User: How does a minibinder grip a mostly helical surface where small nonpolar side chains lie among polar and charged ones? The target is a DUF982 domain-containing protein from Hyphomicrobiales.

Target sequence: MDYLHFFSPVRISRGQGHPVEEVDNVAEAMVFLRKWPTGRRGPVYQCALNCCAAALSGQMSAEEARKAFTGFARITRLLDDDMALPVAGENRADIYALRR

Starting binder: MSREEFIEILEEFLRVGEENGASEEDIEAIREEIQFVRDNPDKDFGISRNIAQTVREYLRKGRDPKPELRAFRRFINAIR

Predicted starting complex, target first:
């Protein structure tokens, strides 16, 4: 199995009492999606699953699949990076742009 | 699926959404994605192609398009 590593992991938070999970390749994203509750598999879930499957078959890049998986995680409120953000849900870099 | 094919599917999704009273916000997000695909003939649009594949199945089933349009508006905004 080709893992198709991401440039950076997608950090998943399921809330209080759950450790942050890091998903760092397409194969791990597929495992995550296949565990998602059956009654919560809407059109965005299906699109993210299909994108990850396409990447595993060589029809999309790993980074495009990461983008799709990240989008799914964002709309289902799983992204750790979004947990402390206000309603806008913008990239944390914009909030923390301290010009180091 | 060709670039022209997935654009045609997304355009049909918009027409069905408009006919069924989808919000302008949800319609406009998909319209903008179509325009972005048209404006960038040399870019790969794998996610938009997979949206079109998913949408084709929903259109075949004849389901109310409004929740799917909203879901895909949110998805497109989440990946920009």
């Amino acid at each position: 199995m080709d893992y198709l590593h991401f440039f950076s992991p997608v950090r998943i938070s399921r809330g209080q009492g759950h450790p942050v999970e890091e998903v760092d390749n397409v194969a791990e994203a597929m495992v995550f999606l296949r565990k998602w509750p059956t009654g919560r598999r809407g059109p965005v879930y299906q699109c993210a699953l299909n994108c990850c499957a396409a990447a595993l078959s060589g029809q999309m890049s790993a980074e495009e699949a990461r983008k799709a998986f990240t989008g799914f995680a964002r709309i289902t409120r799983l992204l750790d990076d979004d947990m402390a953000l206000p309603v806008a849900g913008e990239n944390r870099a914009d909030i923390y742009a301290l010009r180091r | 699926m060709s670039r022209e094919e997935f654009i045609e599917i997304l355009e049909e999704f918009l027409r069905v959404g408009e006919e069924n009273g989808a919000s302008e916000e949800d319609i406009e997000a998909i319209r903008e994605e179509i325009q972005f695909v048209r404006d960038n003939p040399d870019k790969d649009f794998g996610i938009s192609r997979n949206i079109a594949q998913t949408v084709r199945e929903y259109l075949r089933k004849g389901r109310d398009p409004k929740p799917e349009l909203r879901a895909f508006r949110r998805f497109i905004n989440a990946i920009r």

Reply: It has to cover nonpolar surface without stranding polar groups. The starting binder, our first template, approaches with helices 3 and 4. Every structure and binding outcome here is computed, not measured.

User: How does p.Ile51Ala compare with the template?

Reply: It probably underperforms by a wide margin. Alanine sits closer against target Cys47, which isoleucine only grazes, but the binder shifts and its Phe72 leaves target Pro43. The larger side chain may help seat helix 3.

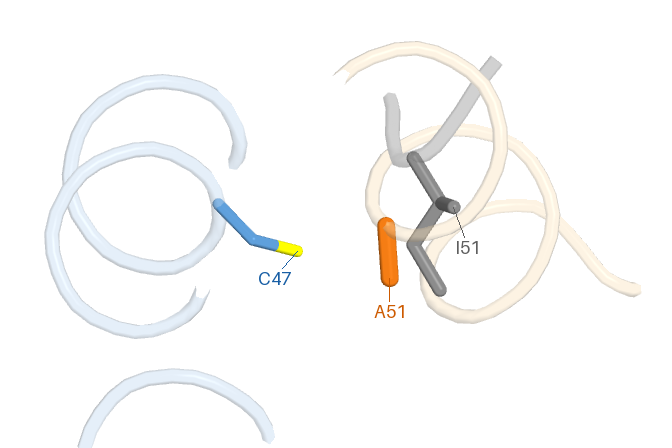
p.Ile51Ala beside target Cys47, with the old side chain gray, the new orange and target residues blue. Only one of the repeated predictions is pictured each time, with dashes for its possible hydrogen bonds; the description keeps to bonds found in a majority of the models.

User: What does p.Gly46Arg do to binding?

Reply: It is predicted to strengthen binding, and becomes the template. Glycine in helix 3 hardly reaches the target. Arginine forms a salt bridge with target Glu64, lies against Met60 and hydrogen-bonds to the Gln59 backbone. Its reach and charge plausibly explain the gain, though the pose also shifts.

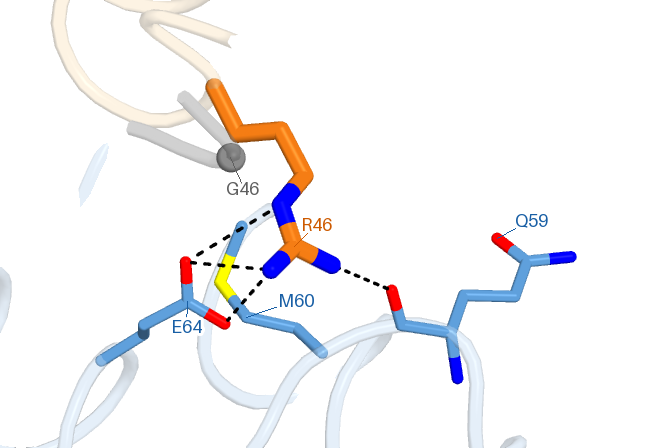
p.Gly46Arg with target Gln59, Met60 and Glu64.

User: Would p.Ile51Phe mature affinity?

Reply: No, predicted affinity erodes sharply. Isoleucine now touches target Pro43, Val44 and Cys47, whereas phenylalanine finds no lasting contact. The binder moves, and its Thr54, Val55 and Glu68 lose target Pro43, suggesting the ring fits poorly.

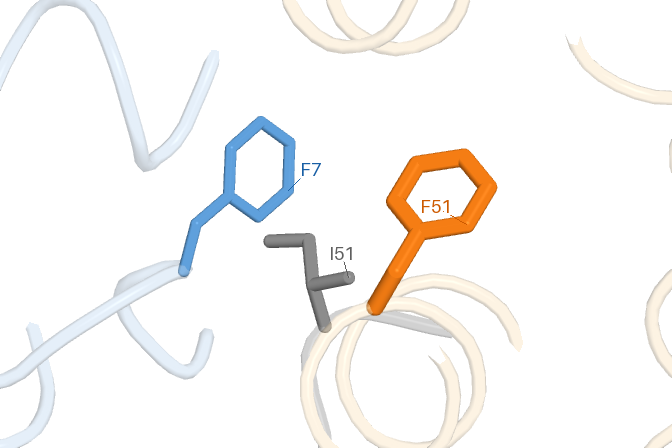
p.Ile51Phe with target Phe7, the old binder overlaid on the new pose.

User: What is your verdict on p.Asn50Val/p.Ile51Met/p.Tyr58Asn?

Reply: Favourable; predicted binding goes up, and this becomes the template. Along helix 3, valine gives up a hydrogen bond to target Asn50 but covers Cys47 and Cys51. Methionine keeps isoleucine's three partners, and asparagine trades tyrosine's contacts around target Pro43 for a hydrogen bond to Gln46. A better nonpolar fit may help, but this variant cannot apportion credit.

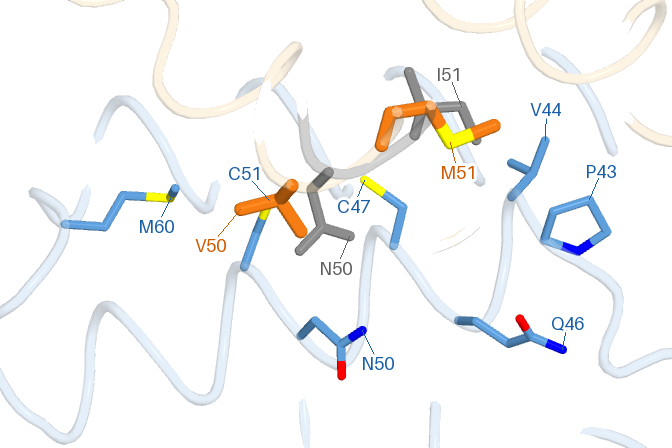
p.Asn50Val and p.Ile51Met with target Pro43, Val44, Gln46, Cys47, Asn50, Cys51 and Met60.

User: Does p.Arg46Lys/p.Asn58Gln/p.Phe75Ile bind less well than the template?

Reply: Yes, far less well in the prediction. Lysine keeps the salt bridge, but glutamine loses the bond to target Gln46. In helix 4, phenylalanine spans target Val44, Cys47, Ala68, Gly71 and Ile75, while isoleucine reaches only the last two. Losing the ring is a plausible cause, though not isolated.

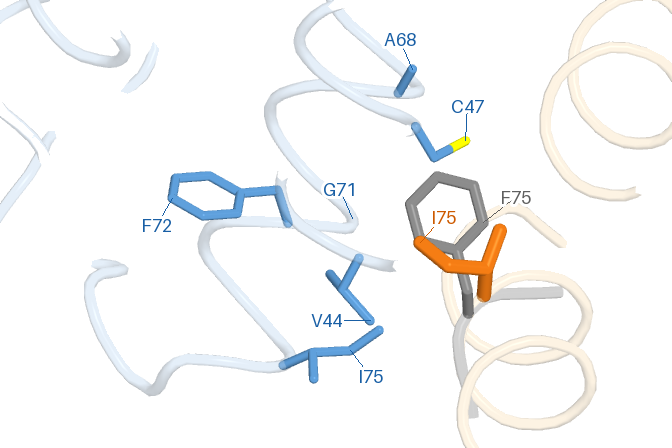
p.Phe75Ile with target Val44, Cys47, Ala68, Gly71, Phe72 and Ile75.

User: How does p.Glu68Gln measure up?

Reply: It probably matches the template, which stays. Both side chains rest against target Pro43 from helix 4, so the charge appears dispensable.

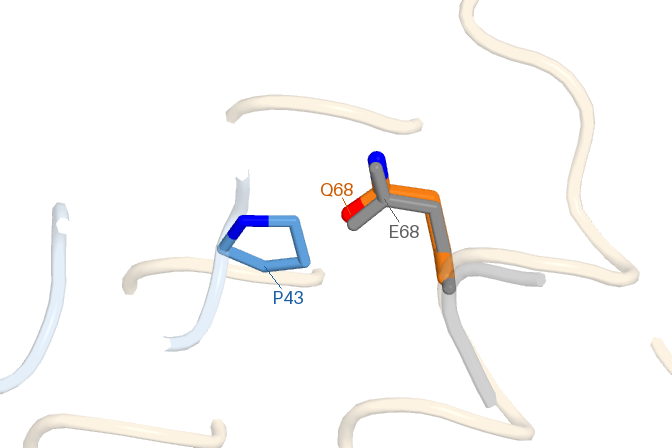
p.Glu68Gln beside target Pro43.

User: What happens to binding with p.Arg46Lys/p.Asn58Ile/p.Glu68Asp?

Reply: It is predicted to weaken greatly. The replaced residues contact target Glu64, Gln46 and Pro43, respectively, and isoleucine cannot make asparagine's side-chain hydrogen bond. The variant has no reliable placement, however, so contacts cannot explain the loss.

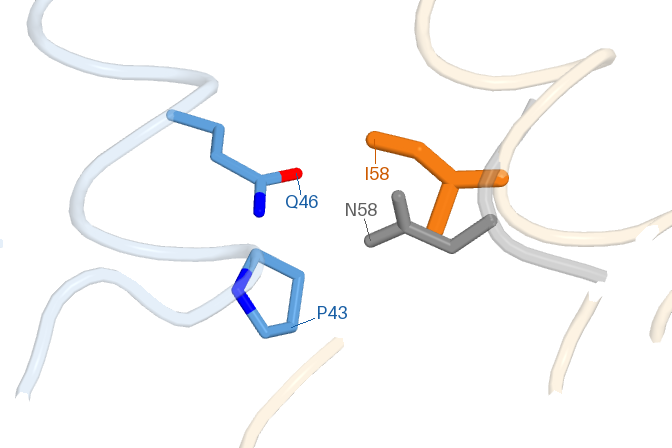
p.Asn58Ile with target Pro43 and Gln46, the variant overlaid on the template's pose.

User: Is p.Ile79Glu an affinity-maturing mutation?

Reply: No, computed affinity falls steeply. Near the end of helix 4, isoleucine lies against target Lys67 and hydrogen-bonds to it through the backbone. Glutamate loses that bond and only brushes Lys67, forming no salt bridge. Close fit seems to matter more here than opposite charge.

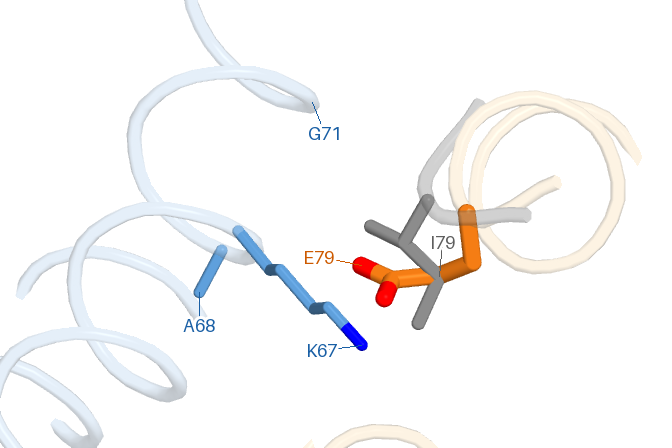
p.Ile79Glu with target Lys67, Ala68 and Gly71.

User: How would you judge p.Ile79Trp?

Reply: Very unfavourable; predicted binding drops. Tryptophan still touches target Lys67, but the backbone bond again disappears, and binder Ile47 loses target Cys51. Being nonpolar is apparently insufficient without the right shape.

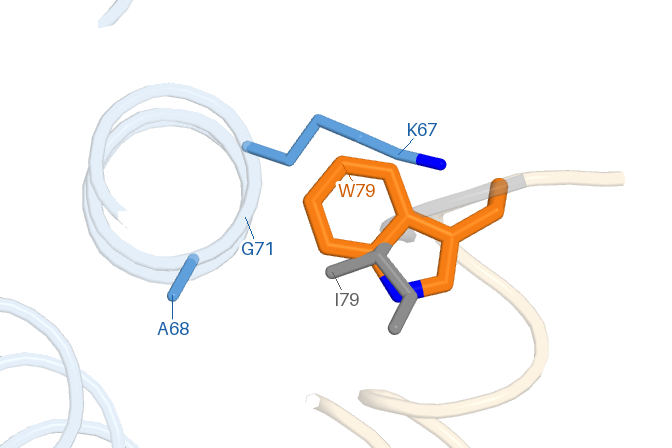
p.Ile79Trp with target Lys67, Ala68 and Gly71.

User: Does p.Ala71Leu bind less well than the template?

Reply: No, it is expected to bind about as well, and is not kept. Leucine in helix 4 meets target Pro43 and Val44, which alanine only skims. Why the extra contact brings no gain is unclear.

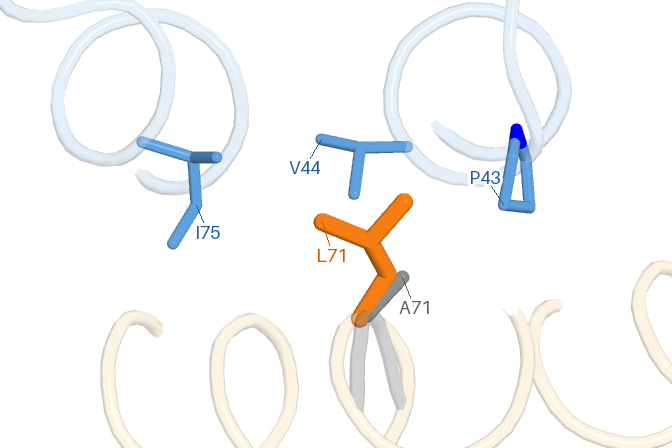
p.Ala71Leu with target Pro43, Val44 and Ile75, the old binder overlaid on the new pose.

User: How does p.Ile47Glu/p.Glu68Arg/p.Ala78Gln compare?

Reply: It probably underperforms badly, and no dependable pose emerges. In the template, binder Ile47 in helix 3 touches target Cys51, Glu64 and Lys67, while binder Ala78 in helix 4 sits against target Gly71 and Ile75. Burying a carboxylate near target Glu64 could be costly, but the reversed charge at 68 or added bulk at 78 may contribute.

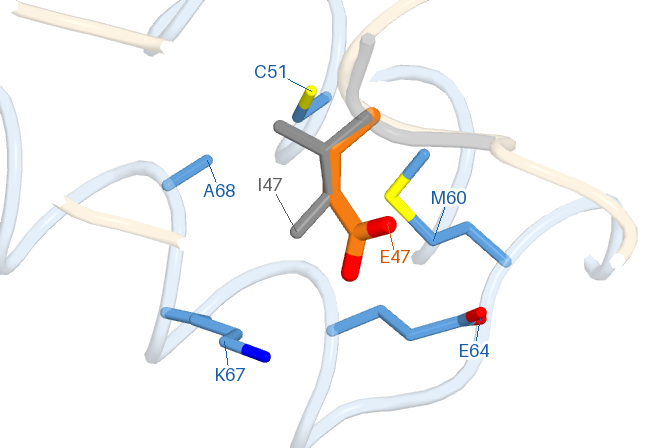
p.Ile47Glu with target Cys51, Met60, Glu64, Lys67 and Ala68, the variant overlaid on the template's pose.

User: What does p.Val50Phe/p.Thr54Ile/p.Glu68Trp do to binding?

Reply: It weakens predicted binding greatly. Phenylalanine leaves target Cys47 and extends toward Ala54 and Met60, isoleucine loses threonine's hydrogen bond to target Asn50, and tryptophan stays on target Pro43. The pose shifts and binder Asn58 loses its bond. The combined bulk may displace helix 3.

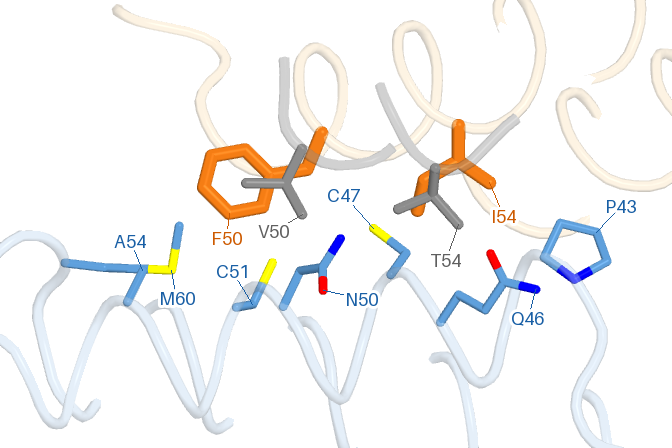
p.Val50Phe and p.Thr54Ile with target Pro43, Gln46, Cys47, Asn50, Cys51, Ala54 and Met60.

User: Would p.Asn58Tyr mature affinity?

Reply: No, predicted affinity stays flat, so asparagine remains. Tyrosine exchanges the bond to target Gln46 for backbone bonds to Arg41 and Gly42 and contact with Pro43. Since this reversion costs nothing evident, the earlier triple mutation probably gained through position 50, 51 or both.

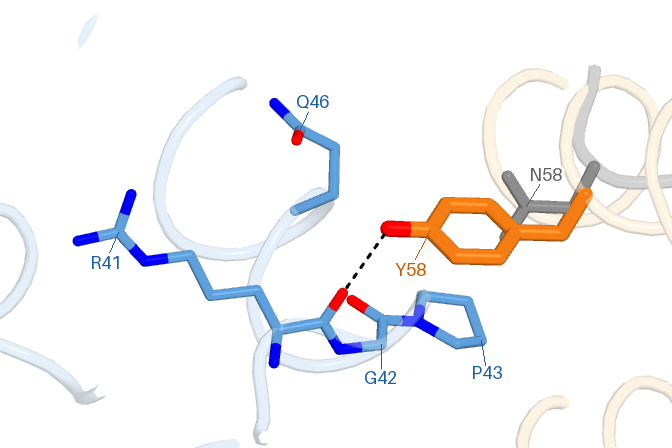
p.Asn58Tyr with target Arg41, Gly42, Pro43 and Gln46, the old binder overlaid on the new pose.

User: What verdict does p.Val55Tyr get?

Reply: Strongly unfavourable; computed binding goes down. Valine in helix 3 just grazes target Pro43, while tyrosine presses against it and bonds to its backbone. However, binder Met51 loses target Pro43 and Val44, and binder Val50 loses target Cys47. The new contact seems to displace more useful ones.

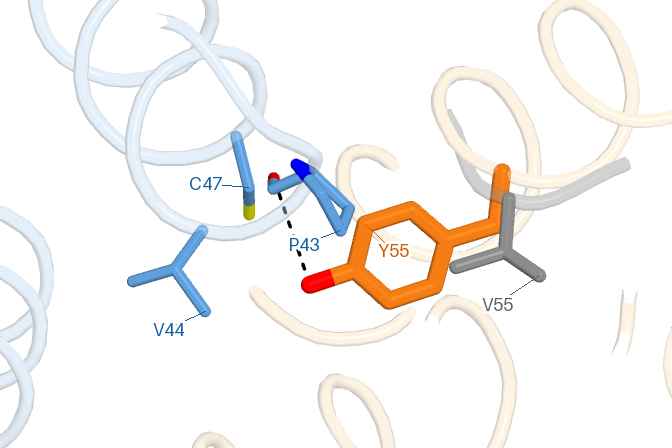
p.Val55Tyr with target Pro43, Val44 and Cys47.

User: Does p.Val50Trp bind less well than the template?

Reply: Yes, less well by prediction. Like phenylalanine, tryptophan reaches target Asn50, Ala54 and Met60 but abandons Cys47. Binder Ile47 also loses target Cys51. Compact valine probably lets the helices sit more snugly.

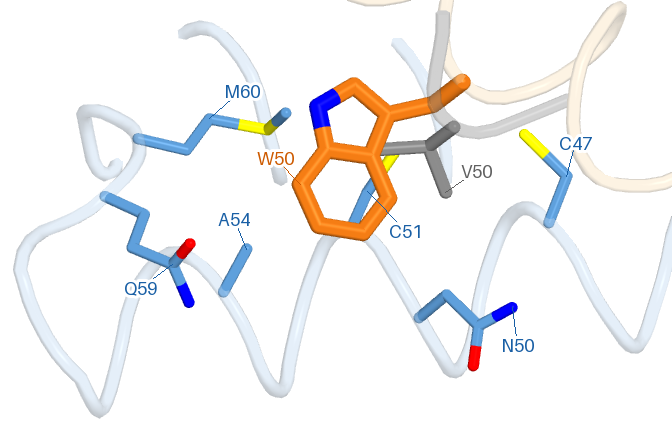
p.Val50Trp with target Cys47, Asn50, Cys51, Ala54, Gln59 and Met60.

User: How does p.Arg46Leu/p.Met51Ile/p.Glu68Asp fare?

Reply: It probably underperforms the template. Leucine touches target Met60 and Glu64 but cannot form the salt bridge. Isoleucine keeps only target Cys47 of methionine's three partners, while aspartate stays on target Pro43. Either loss could matter.

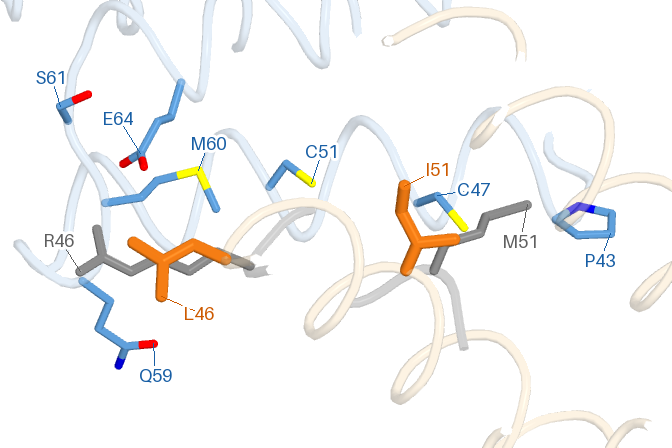
p.Arg46Leu and p.Met51Ile with target Pro43, Cys47, Cys51, Gln59, Met60, Ser61 and Glu64.

User: Which design is best overall?

Reply: The template carrying p.Gly46Arg/p.Asn50Val/p.Ile51Met/p.Tyr58Asn. It is predicted to bind far better than the starting binder, with a confidently modelled interface.

Final sequence: MSREEFIEILEEFLRVGEENGASEEDIEAIREEIQFVRDNPDKDFRISRVMAQTVRENLRKGRDPKPELRAFRRFINAIR

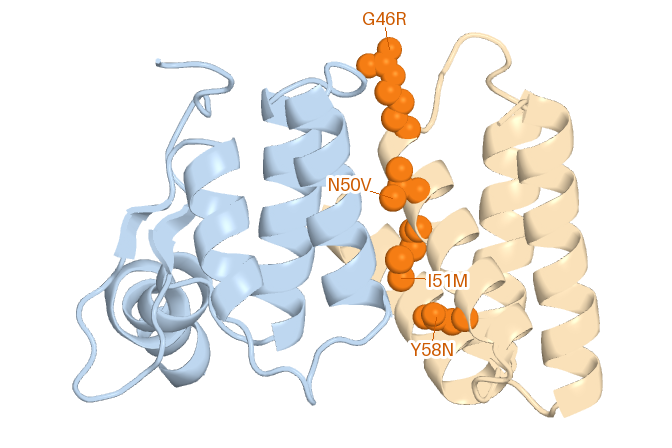
The final complex, with the target pale blue, the binder pale orange and side chains differing from the start as orange spheres.

User: What does this target want from a binder?

Reply: The predictions favor a closely fitted nonpolar core with polar edges. On binder helix 3, that means Ile47 and compact Val50 against the target's cysteines, and flexible Met51 over target Pro43, Val44 and Cys47. Arg46 pairs with target Glu64, and Thr54 bonds to target Asn50. On binder helix 4, Phe75 spreads across the nonpolar patch, small Ala78 faces target Gly71, and Ile79 fits against target Lys67. Binder positions 47, 54, 75 and 78 change only in combinations, so their preferences are less certain.

The binder tolerates asparagine or tyrosine at 58, glutamate or glutamine at 68, and alanine or leucine at 71. The predictions argue against aromatic bulk at 50, 51, 55 and 79, alanine at 51, and glutamate at 79.